The surface this antibody covers on its target, a nonstructural protein, runs from a few strands across an arginine-bearing loop to a neighboring helical face. At the start, the heavy chain lies over the strands and loop, and the light chain mostly over the helices. Nothing here is measured: every structure and outcome is a prediction.

Target sequence: MKLYALHDRKACAFSSFHVERSDAQASRGFADAVRAKDSVFSKYPEDFELVSLCDVHAEYDDLPTHMAVGAMEFRVVLSASQVVSLDAAASGQLSLLKEA

Starting antibody: VH: EVQLVQSGAEVKKPGSSVKVSCKASGYTFYYSLIHWVRQAPGQGLEWIGYIYPHDGTTKYAQKFQGRVTLTSDKSTSTAYMELSSLRSEDTAVYYCARDTEDTDSLGVWGQGTTVTVSS VL: DIQMTQSPSSLSASVGDRVTITCRASEHVLLFLSWYQQKPGKVPKLLIYNAFKLEEGVPSRFSGSGSGTDFTLTISSLQPEDVATYYCQHNFTPPYTFGQGTRLEIK

The two are predicted to dock like this:
Amino acid sequence: MKLYALHDRKACAFSSFHVERSDAQASRGFADAVRAKDSVFSKYPEDFELVSLCDVHAEYDDLPTHMAVGAMEFRVVLSASQVVSLDAAASGQLSLLKEA
Amino acid sequence: EVQLVQSGAEVKKPGSSVKVSCKASGYTFYYSLIHWVRQAPGQGLEWIGYIYPHDGTTKYAQKFQGRVTLTSDKSTSTAYMELSSLRSEDTAVYYCARDTEDTDSLGVWGQGTTVTVSS
Amino acid sequence: DIQMTQSPSSLSASVGDRVTITCRASEHVLLFLSWYQQKPGKVPKLLIYNAFKLEEGVPSRFSGSGSGTDFTLTISSLQPEDVATYYCQHNFTPPYTFGQGTRLEIK
Repeated sequence: MKLYALHDRKACAFSSFHVERSDAQASRGFADAVRAKDSVFSKYPEDFELVSLCDVHAEYDDLPTHMAVGAMEFRVVLSASQVVSLDAAASGQLSLLKEA
Repeated sequence: EVQLVQSGAEVKKPGSSVKVSCKASGYTFYYSLIHWVRQAPGQGLEWIGYIYPHDGTTKYAQKFQGRVTLTSDKSTSTAYMELSSLRSEDTAVYYCARDTEDTDSLGVWGQGTTVTVSS
Repeated sequence: DIQMTQSPSSLSASVGDRVTITCRASEHVLLFLSWYQQKPGKVPKLLIYNAFKLEEGVPSRFSGSGSGTDFTLTISSLQPEDVATYYCQHNFTPPYTFGQGTRLEIK
């Protein structure tokens, strides 16, 4: 599992900390938030991104005394700009996905 | 080095069951999904399902629902696939593969286990 | 379930040619699509993940692109060792289905 957060690049802040099993699961929730009516994320798509912060494993057997946390590693998973661009491409406008 | 080593080839009769093992090494076994994929002779790749060894959660392709059982043993770092009610069309190479949470893709594959179902 | 349809089913090309293989998802998968190479008698090998990112050790002549439902694998200059069958797979939500494969041969 990994710890994800919303990164607001303009405010230089992290929020909406949550644990998901995979980038795809985390990205579904983020994409839904970008697509929501009157979403601030689609109004300012350059400002917002979904990030993965570290590996996280919760030990809850007999005594859940602490979480195992990997090294902190900032990684951008998906930006609000990418969601907007991918949705525009899927509607038949333009292919905006870059080659690596 | 991450490795997946599978059990040897099996020859089975129709109606029987097969259990293939996949021993993992080089990473923390129960933190990654183990997927199972098969390939019939001359055919493409077919996703069977996965297991999350951490909590035992499984997902199966609908085609295999009711015939496949995925299990794992954390103490031996081994995943298992059992396929029951075997038919000739189940003749295939069966692969295990590790899902990497960072990429959600199958970066490490076992060597494959040939299962032959013949009368 | 999300269905993955590859095109073409097979193709022949000459060394040095630009080769393009396409994959279409029946539903939007964002960027969660992988490409695999399987050489004859070998196990599959991951080439591209997240639609356009090269797996470590993969030659830079391989590239990927896509638009949430329509994805492309490109080989900029075909080499003899690229003879293989290529598969796409989505990694968006279970079941993680594969395309039917594209067989690539040298003419």

Numbering is sequential along each chain. Antibody residues are labeled heavy or light, and all others belong to the target. Each variant is compared with the parent, the best design up to that point.

The first variant combines heavy Y30R, heavy D104E and light F32Y. Heavy Tyr30 grazes Glu59, heavy Asp104 grazes Ser22, and light Phe32 lies against Asp23, Ala24 and Ser27. The calculation strongly disfavors it, so the parent stays. No reliable pose emerges. An added hydroxyl could crowd the helix, but any of the three mutations might be responsible.

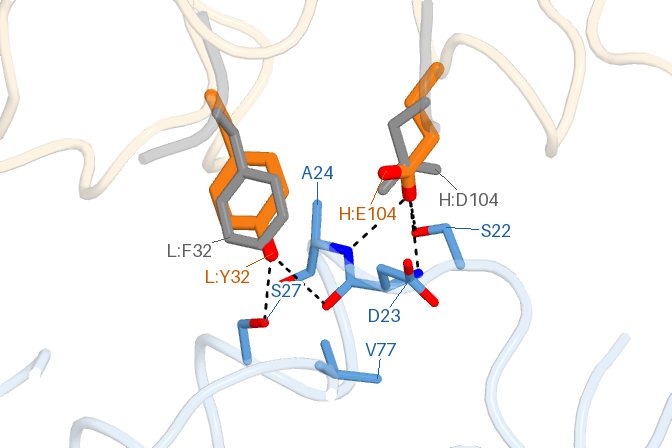
Light F32Y and heavy D104E near Ser22, Asp23, Ala24 and Ser27, with old side chains gray, new ones orange and target residues blue. Only one of the repeated predictions is pictured each time, with dashes for its possible hydrogen bonds; the text goes by what most predictions agree on, which may be fewer bonds.

Next come heavy L33V and D102T. Heavy Leu33 rests on Arg21, while heavy Asp102 touches Lys2 but sits close to the like charge of Asp55. This pair is favored and becomes the parent. The valine keeps the Arg21 contact. The threonine packs against Lys2 and Arg21, hydrogen bonds to Tyr4 and Asp23, and pairs its backbone with that of Asp23, while light Leu31 gains Leu78. A small neutral side chain probably relieves repulsion and lets the loop settle, although the valine may contribute too.

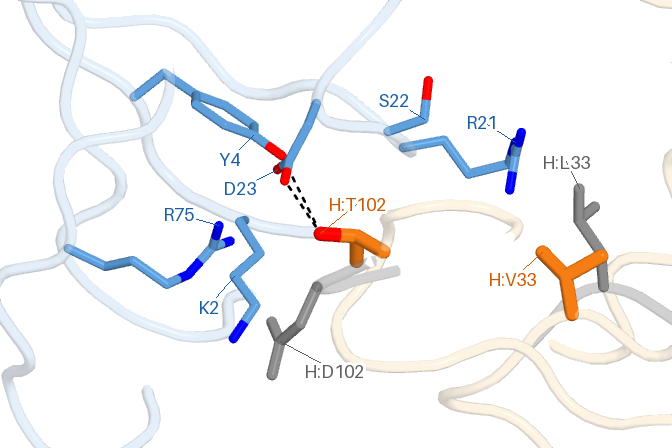
Heavy D102T and L33V with Lys2, Tyr4, Arg21 and Asp23.

Heavy Y30F and V33A remove a hydroxyl from the tyrosine skimming Glu59 and trim the valine lying on Arg21. The result is strongly disfavored, and the model cannot place the antibody with confidence. Alanine may be too small to support the arginine, though its effect is not tested alone.

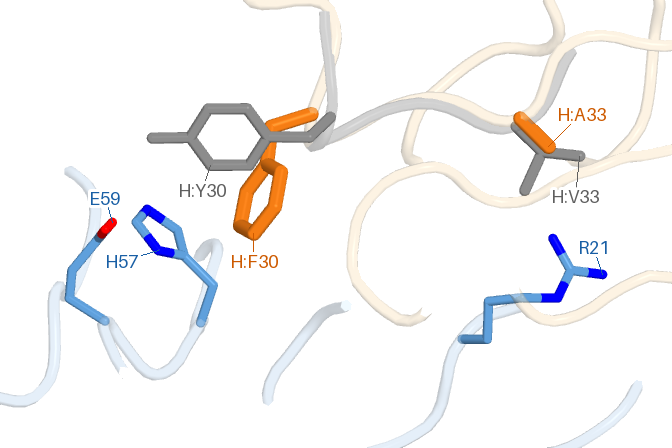
Heavy Y30F and V33A, overlaid on the parent's pose, near Arg21, His57 and Glu59.

In the light chain, T93D replaces a threonine hydrogen bonded to Arg28, and P94D a proline with no lasting target contact. The calculation favors the variant, and both mutations carry forward. Light Asp93 packs against Arg28 and forms a salt bridge, while light Asp94 remains off the target. Charge complementarity with the arginine is the likeliest explanation.

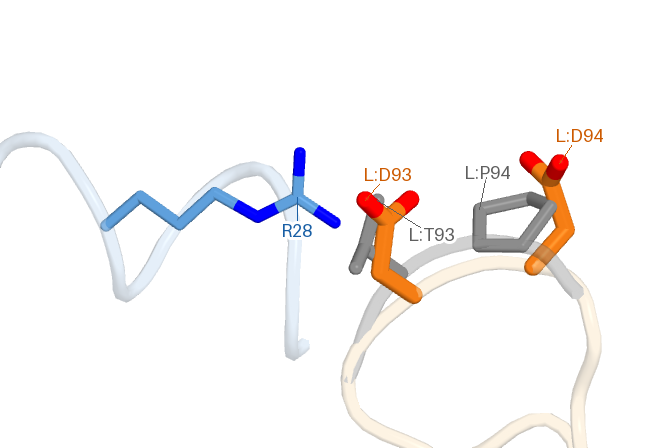
Light T93D and P94D beside Arg28.

Heavy E101Q and D104W alter two acids in the third heavy-chain loop. In this parent, heavy Glu101 holds Arg75 through a salt bridge and a backbone hydrogen bond, and heavy Asp104 pairs with Arg21. Together the mutations are heavily disfavored. No dependable pose remains, plausibly because both ion pairs are removed and a bulky indole must be accommodated.

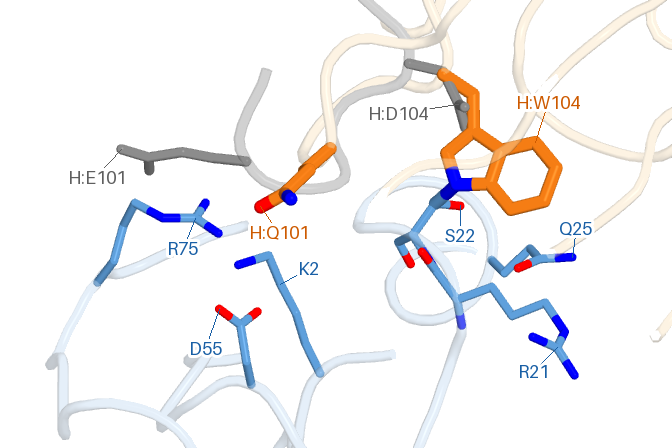
Heavy E101Q and D104W among Lys2, Arg21, Ser22 and Arg75.

Light F32L and D93I replace the ring over Asp23, Ala24 and Ser27 and the acid paired with Arg28. This variant is also strongly disfavored, with no trustworthy complex to inspect. Leucine presumably covers the helix less well than a flat ring, and isoleucine offers the arginine no polar partner.

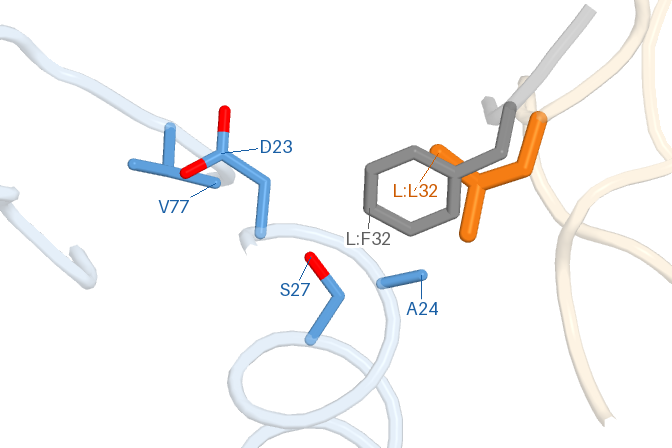
Light F32L against Asp23, Ala24, Ser27 and Val77.

Another variant brings together heavy Y30P, light L33V and light F92W. Only light Phe92 is steadily engaged, lying on Arg28 and making a backbone hydrogen bond to it. The calculation favors the set, giving a new parent. The tryptophan keeps both interactions and reaches Ala24, while the proline and valine stay off the target. Light His28 gains Ala90 and light Lys53 bonds to the Val76 backbone, but heavy Tyr52 leaves Arg21 and light Leu30 loosens from Ser27 and Ala31. The broader ring may suit the arginine, though the other mutations could help by shaping their loops.

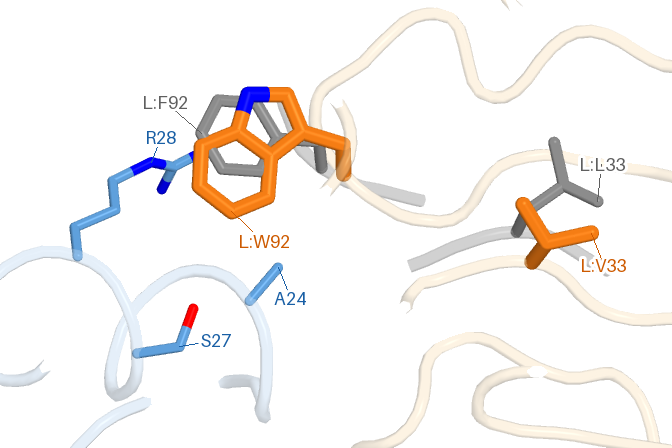
Light F92W and L33V with Ala24, Ser27 and Arg28.

Heavy Y50D, heavy T102K and light L31I all affect contact residues. Heavy Tyr50 packs against and hydrogen bonds to Arg21, heavy Thr102 sits among Lys2, Tyr4, Arg21 and Asp23, and light Leu31 meets Leu78. The combination is disfavored by a wide margin. The aspartate finds no steady partner, the lysine only brushes Asp23 and Arg75, and the isoleucine just skims Val77 and Leu78. The salt bridges from heavy Glu101 to Lys2 and heavy Asp104 to Arg21 also disappear. A long cation probably fits poorly into the basic niche that held the threonine.

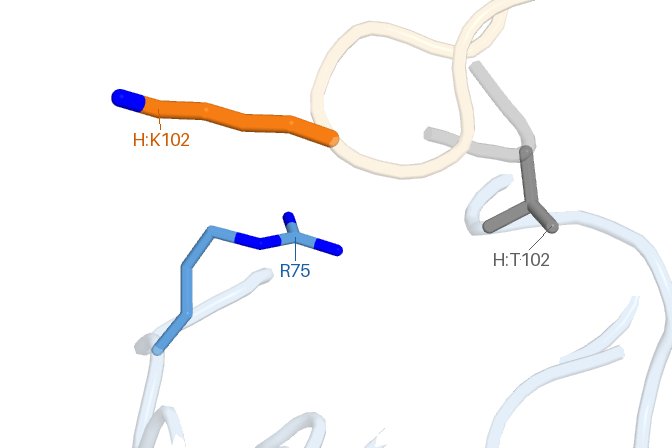
Heavy T102K near Arg75, with the parent overlaid on the variant's pose.

Heavy D55G changes a residue with no persistent contact, and light Y96I one that hydrogen bonds to Arg21. The calculation strongly disfavors them and gives no convincing pose. Isoleucine cannot make that bond, and glycine may loosen the heavy-chain loop.

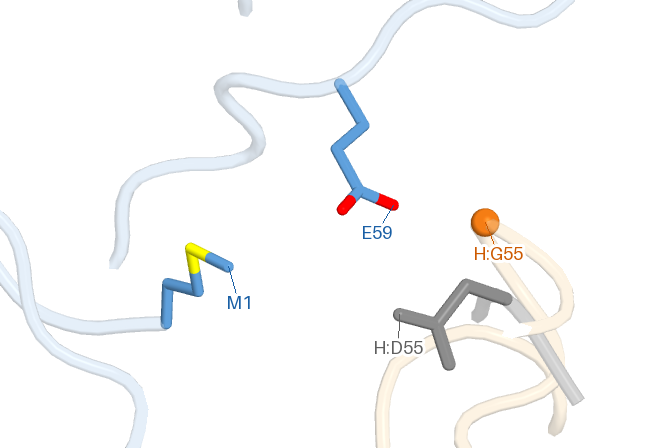
Heavy D55G near Met1 and Glu59.

Heavy D99H, heavy E101K and light Y96M follow. Heavy Asp99 lightly touches Arg21, light Tyr96 bonds to it, and heavy Glu101 bridges Lys2 and Arg75 despite the nearby Glu73. Again the variant is strongly disfavored, and its placement is uncertain. Reversing the charge between two basic residues is an obvious suspect, as is losing the tyrosine hydroxyl.

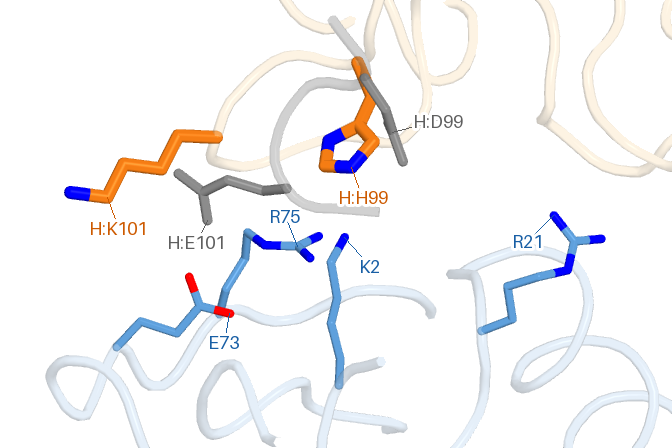
Heavy E101K and D99H with Lys2, Arg21, Glu73 and Arg75.

In the second heavy-chain loop, H54Y replaces a histidine that lies on His57 and bonds to the Ala58 backbone, and T57N a threonine without a steady contact. Both are carried forward, as the calculation favors this variant. The tyrosine preserves the histidine's interactions and adds Met1, while the asparagine stays unengaged. Heavy Tyr52 returns to Arg21 and bonds to His57, although heavy Tyr50 loses its hydrogen bond to Arg21. The longer aromatic side chain seems to cover this edge of the strands more fully.

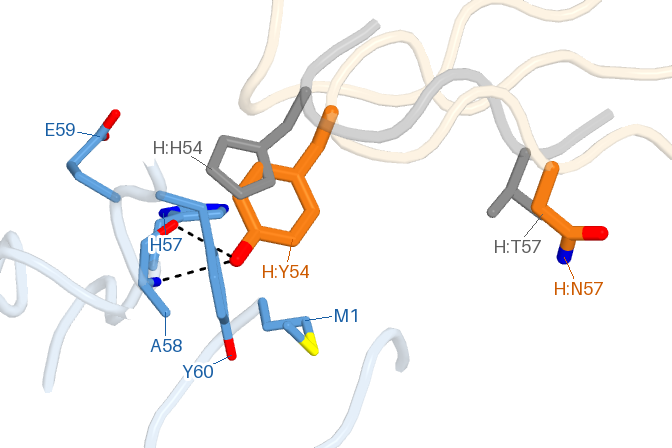
Heavy H54Y and T57N beside Met1, His57, Ala58 and Glu59.

Heavy S32A and light N91V involve a serine with no stable contact and an asparagine that grazes Ala24. They are disfavored, and the parent is kept. The new residues contact the target much as the old ones did. Heavy Glu101 moves near the like-charged Asp55 and light Thr69 meets Ala90, but the contacts give no clear explanation.

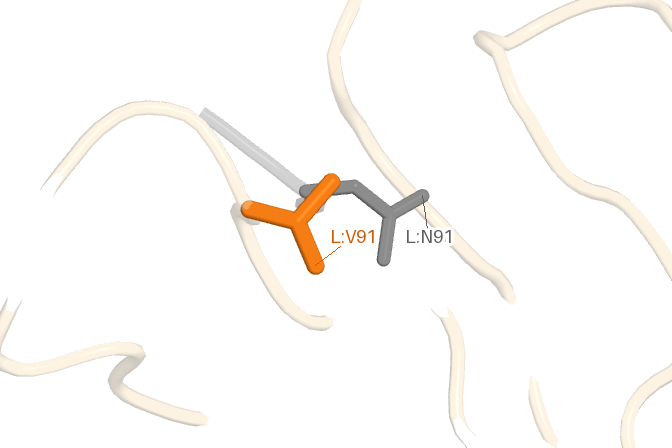
Light N91V, with no target residue close enough to be drawn.

Heavy D55S is then tried with light H28V and L31K. Heavy Asp55 is unengaged, light His28 packs on Leu86 and Ala90 and bonds to Asp87, and light Leu31 rests on Leu78. The calculation disfavors this combination. The serine makes no steady contact, and the lysine keeps Leu78 while bonding to the Val77 backbone. The valine, however, only brushes Arg35, Asp87 and Ala90. Losing the histidine's snug polar fit may matter, as may the lost bonds from heavy Tyr52 to His57 and heavy Glu101 to Arg75.

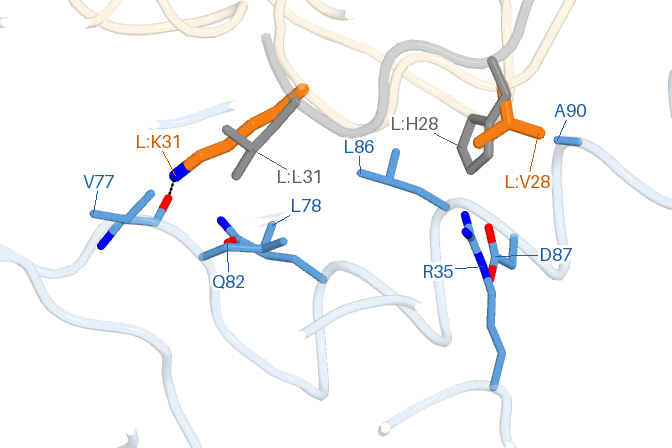
Light L31K and H28V with Val77, Leu78, Leu86, Asp87 and Ala90.

Light L31K and N91V are also paired, changing the leucine on Leu78 and the asparagine near Ala24. Here the variant is strongly disfavored. The lysine bonds to the Val77 backbone but no longer packs on Leu78, and the valine still just grazes Ala24. Across the interface, heavy Tyr52 and Tyr54 release His57, and heavy Glu101 loses its bridge to Lys2. This suggests a shift of the whole antibody that the new hydrogen bond does not repay.

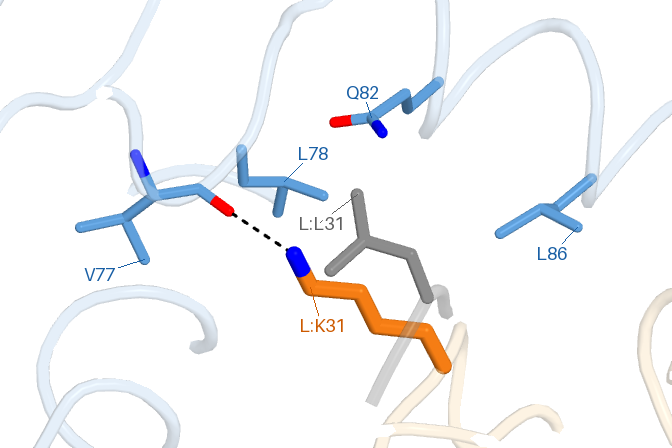
Light L31K near Val77, Leu78, Gln82 and Leu86.

Light H28W and W92Q replace the histidine bonded to Asp87 and the tryptophan lying on Arg28. The calculation disfavors the pair by a large margin. The new tryptophan packs on Arg35 and Leu86 without bonding to Asp87, and the glutamine makes only glancing contact with Ala24 and Arg28. Light Phe32 loses Val77, and light Thr69 its bond to Gln93. The grip on both helices probably suffers.

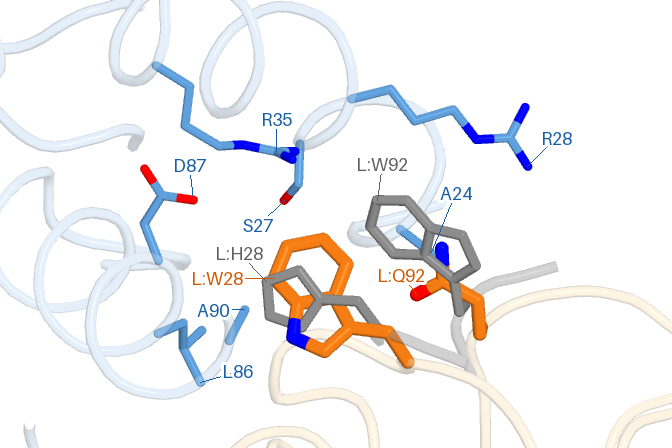
Light H28W and W92Q with Ala24, Arg28, Arg35, Leu86 and Asp87.

Light L30M joins L31K and N91V in a further variant. Light Leu30 loosely touches a patch including Ala31, Leu78 and Leu86, light Leu31 rests on Leu78, and light Asn91 skims Ala24. The trio is strongly disfavored. Methionine packs on Val83 and Leu86, but the lysine again trades Leu78 for the Val77 backbone, and the valine adds no contact. Heavy Tyr52 loses its bonds to Met1 and His57, and heavy Tyr54 leaves His57. Better local packing apparently cannot offset these losses.

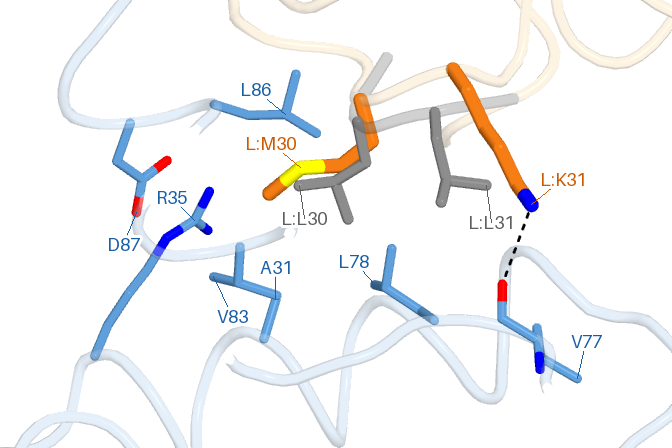
Light L30M and L31K among Val77, Leu78, Val83 and Leu86.

Heavy Y50Q and D99E both concern Arg21, which the tyrosine packs against and the aspartate barely reaches. They are strongly disfavored, leaving no credible pose. The arginine may need that aromatic wall, or the longer acid may crowd it.

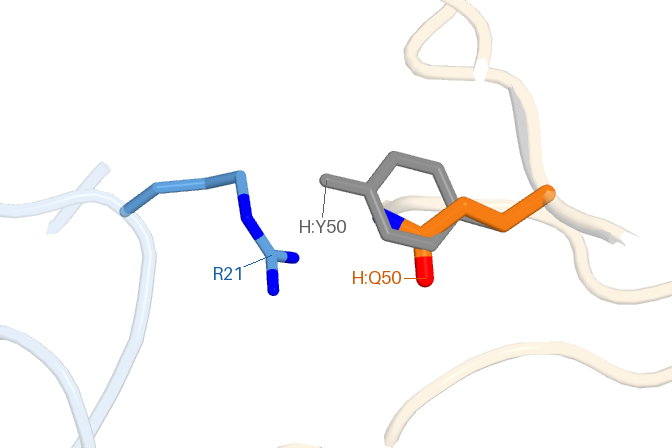
Heavy Y50Q beside Arg21, with the variant overlaid on the parent's pose.

The best design is therefore the parent established by heavy H54Y and T57N. It also carries heavy Y30P, L33V and D102T and light L33V, F92W, T93D and P94D. The calculation strongly favors it over the start and models its interface with confidence.

Final antibody: VH: EVQLVQSGAEVKKPGSSVKVSCKASGYTFPYSVIHWVRQAPGQGLEWIGYIYPYDGNTKYAQKFQGRVTLTSDKSTSTAYMELSSLRSEDTAVYYCARDTETTDSLGVWGQGTTVTVSS VL: DIQMTQSPSSLSASVGDRVTITCRASEHVLLFVSWYQQKPGKVPKLLIYNAFKLEEGVPSRFSGSGSGTDFTLTISSLQPEDVATYYCQHNWDDPYTFGQGTRLEIK

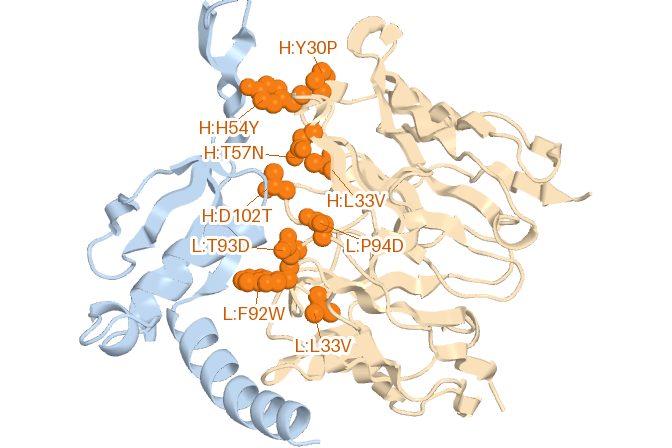
The whole final complex, with the target pale blue, the antibody pale orange and side chains that differ from the start as orange spheres.

Because every variant changes several residues, preferences at single positions remain inferences. On the heavy side, the predictions favor surrounding Arg21 with heavy Val33, Tyr50, Tyr52 and the acid Asp104, joined by light Tyr96. They favor an acid at heavy 101 between Lys2 and Arg75, a small neutral hydrogen-bonding residue at heavy 102, and tyrosine at heavy 54 over Met1 and His57.

On the helical side, they favor light Phe32 against Ala24 and Ser27, a large aromatic at light 92 on Arg28, light Leu31 on Leu78, and light His28 bonded to Asp87. An acid at light 93 is also favored, although its salt bridge to Arg28 is not a steady feature of the final model. The changes to avoid are those found in disfavored variants: lysine at heavy 101, heavy 102 or light 31, loss of the acids facing the basic patch, and removal of the aromatic rings around either Arg21 or Arg28.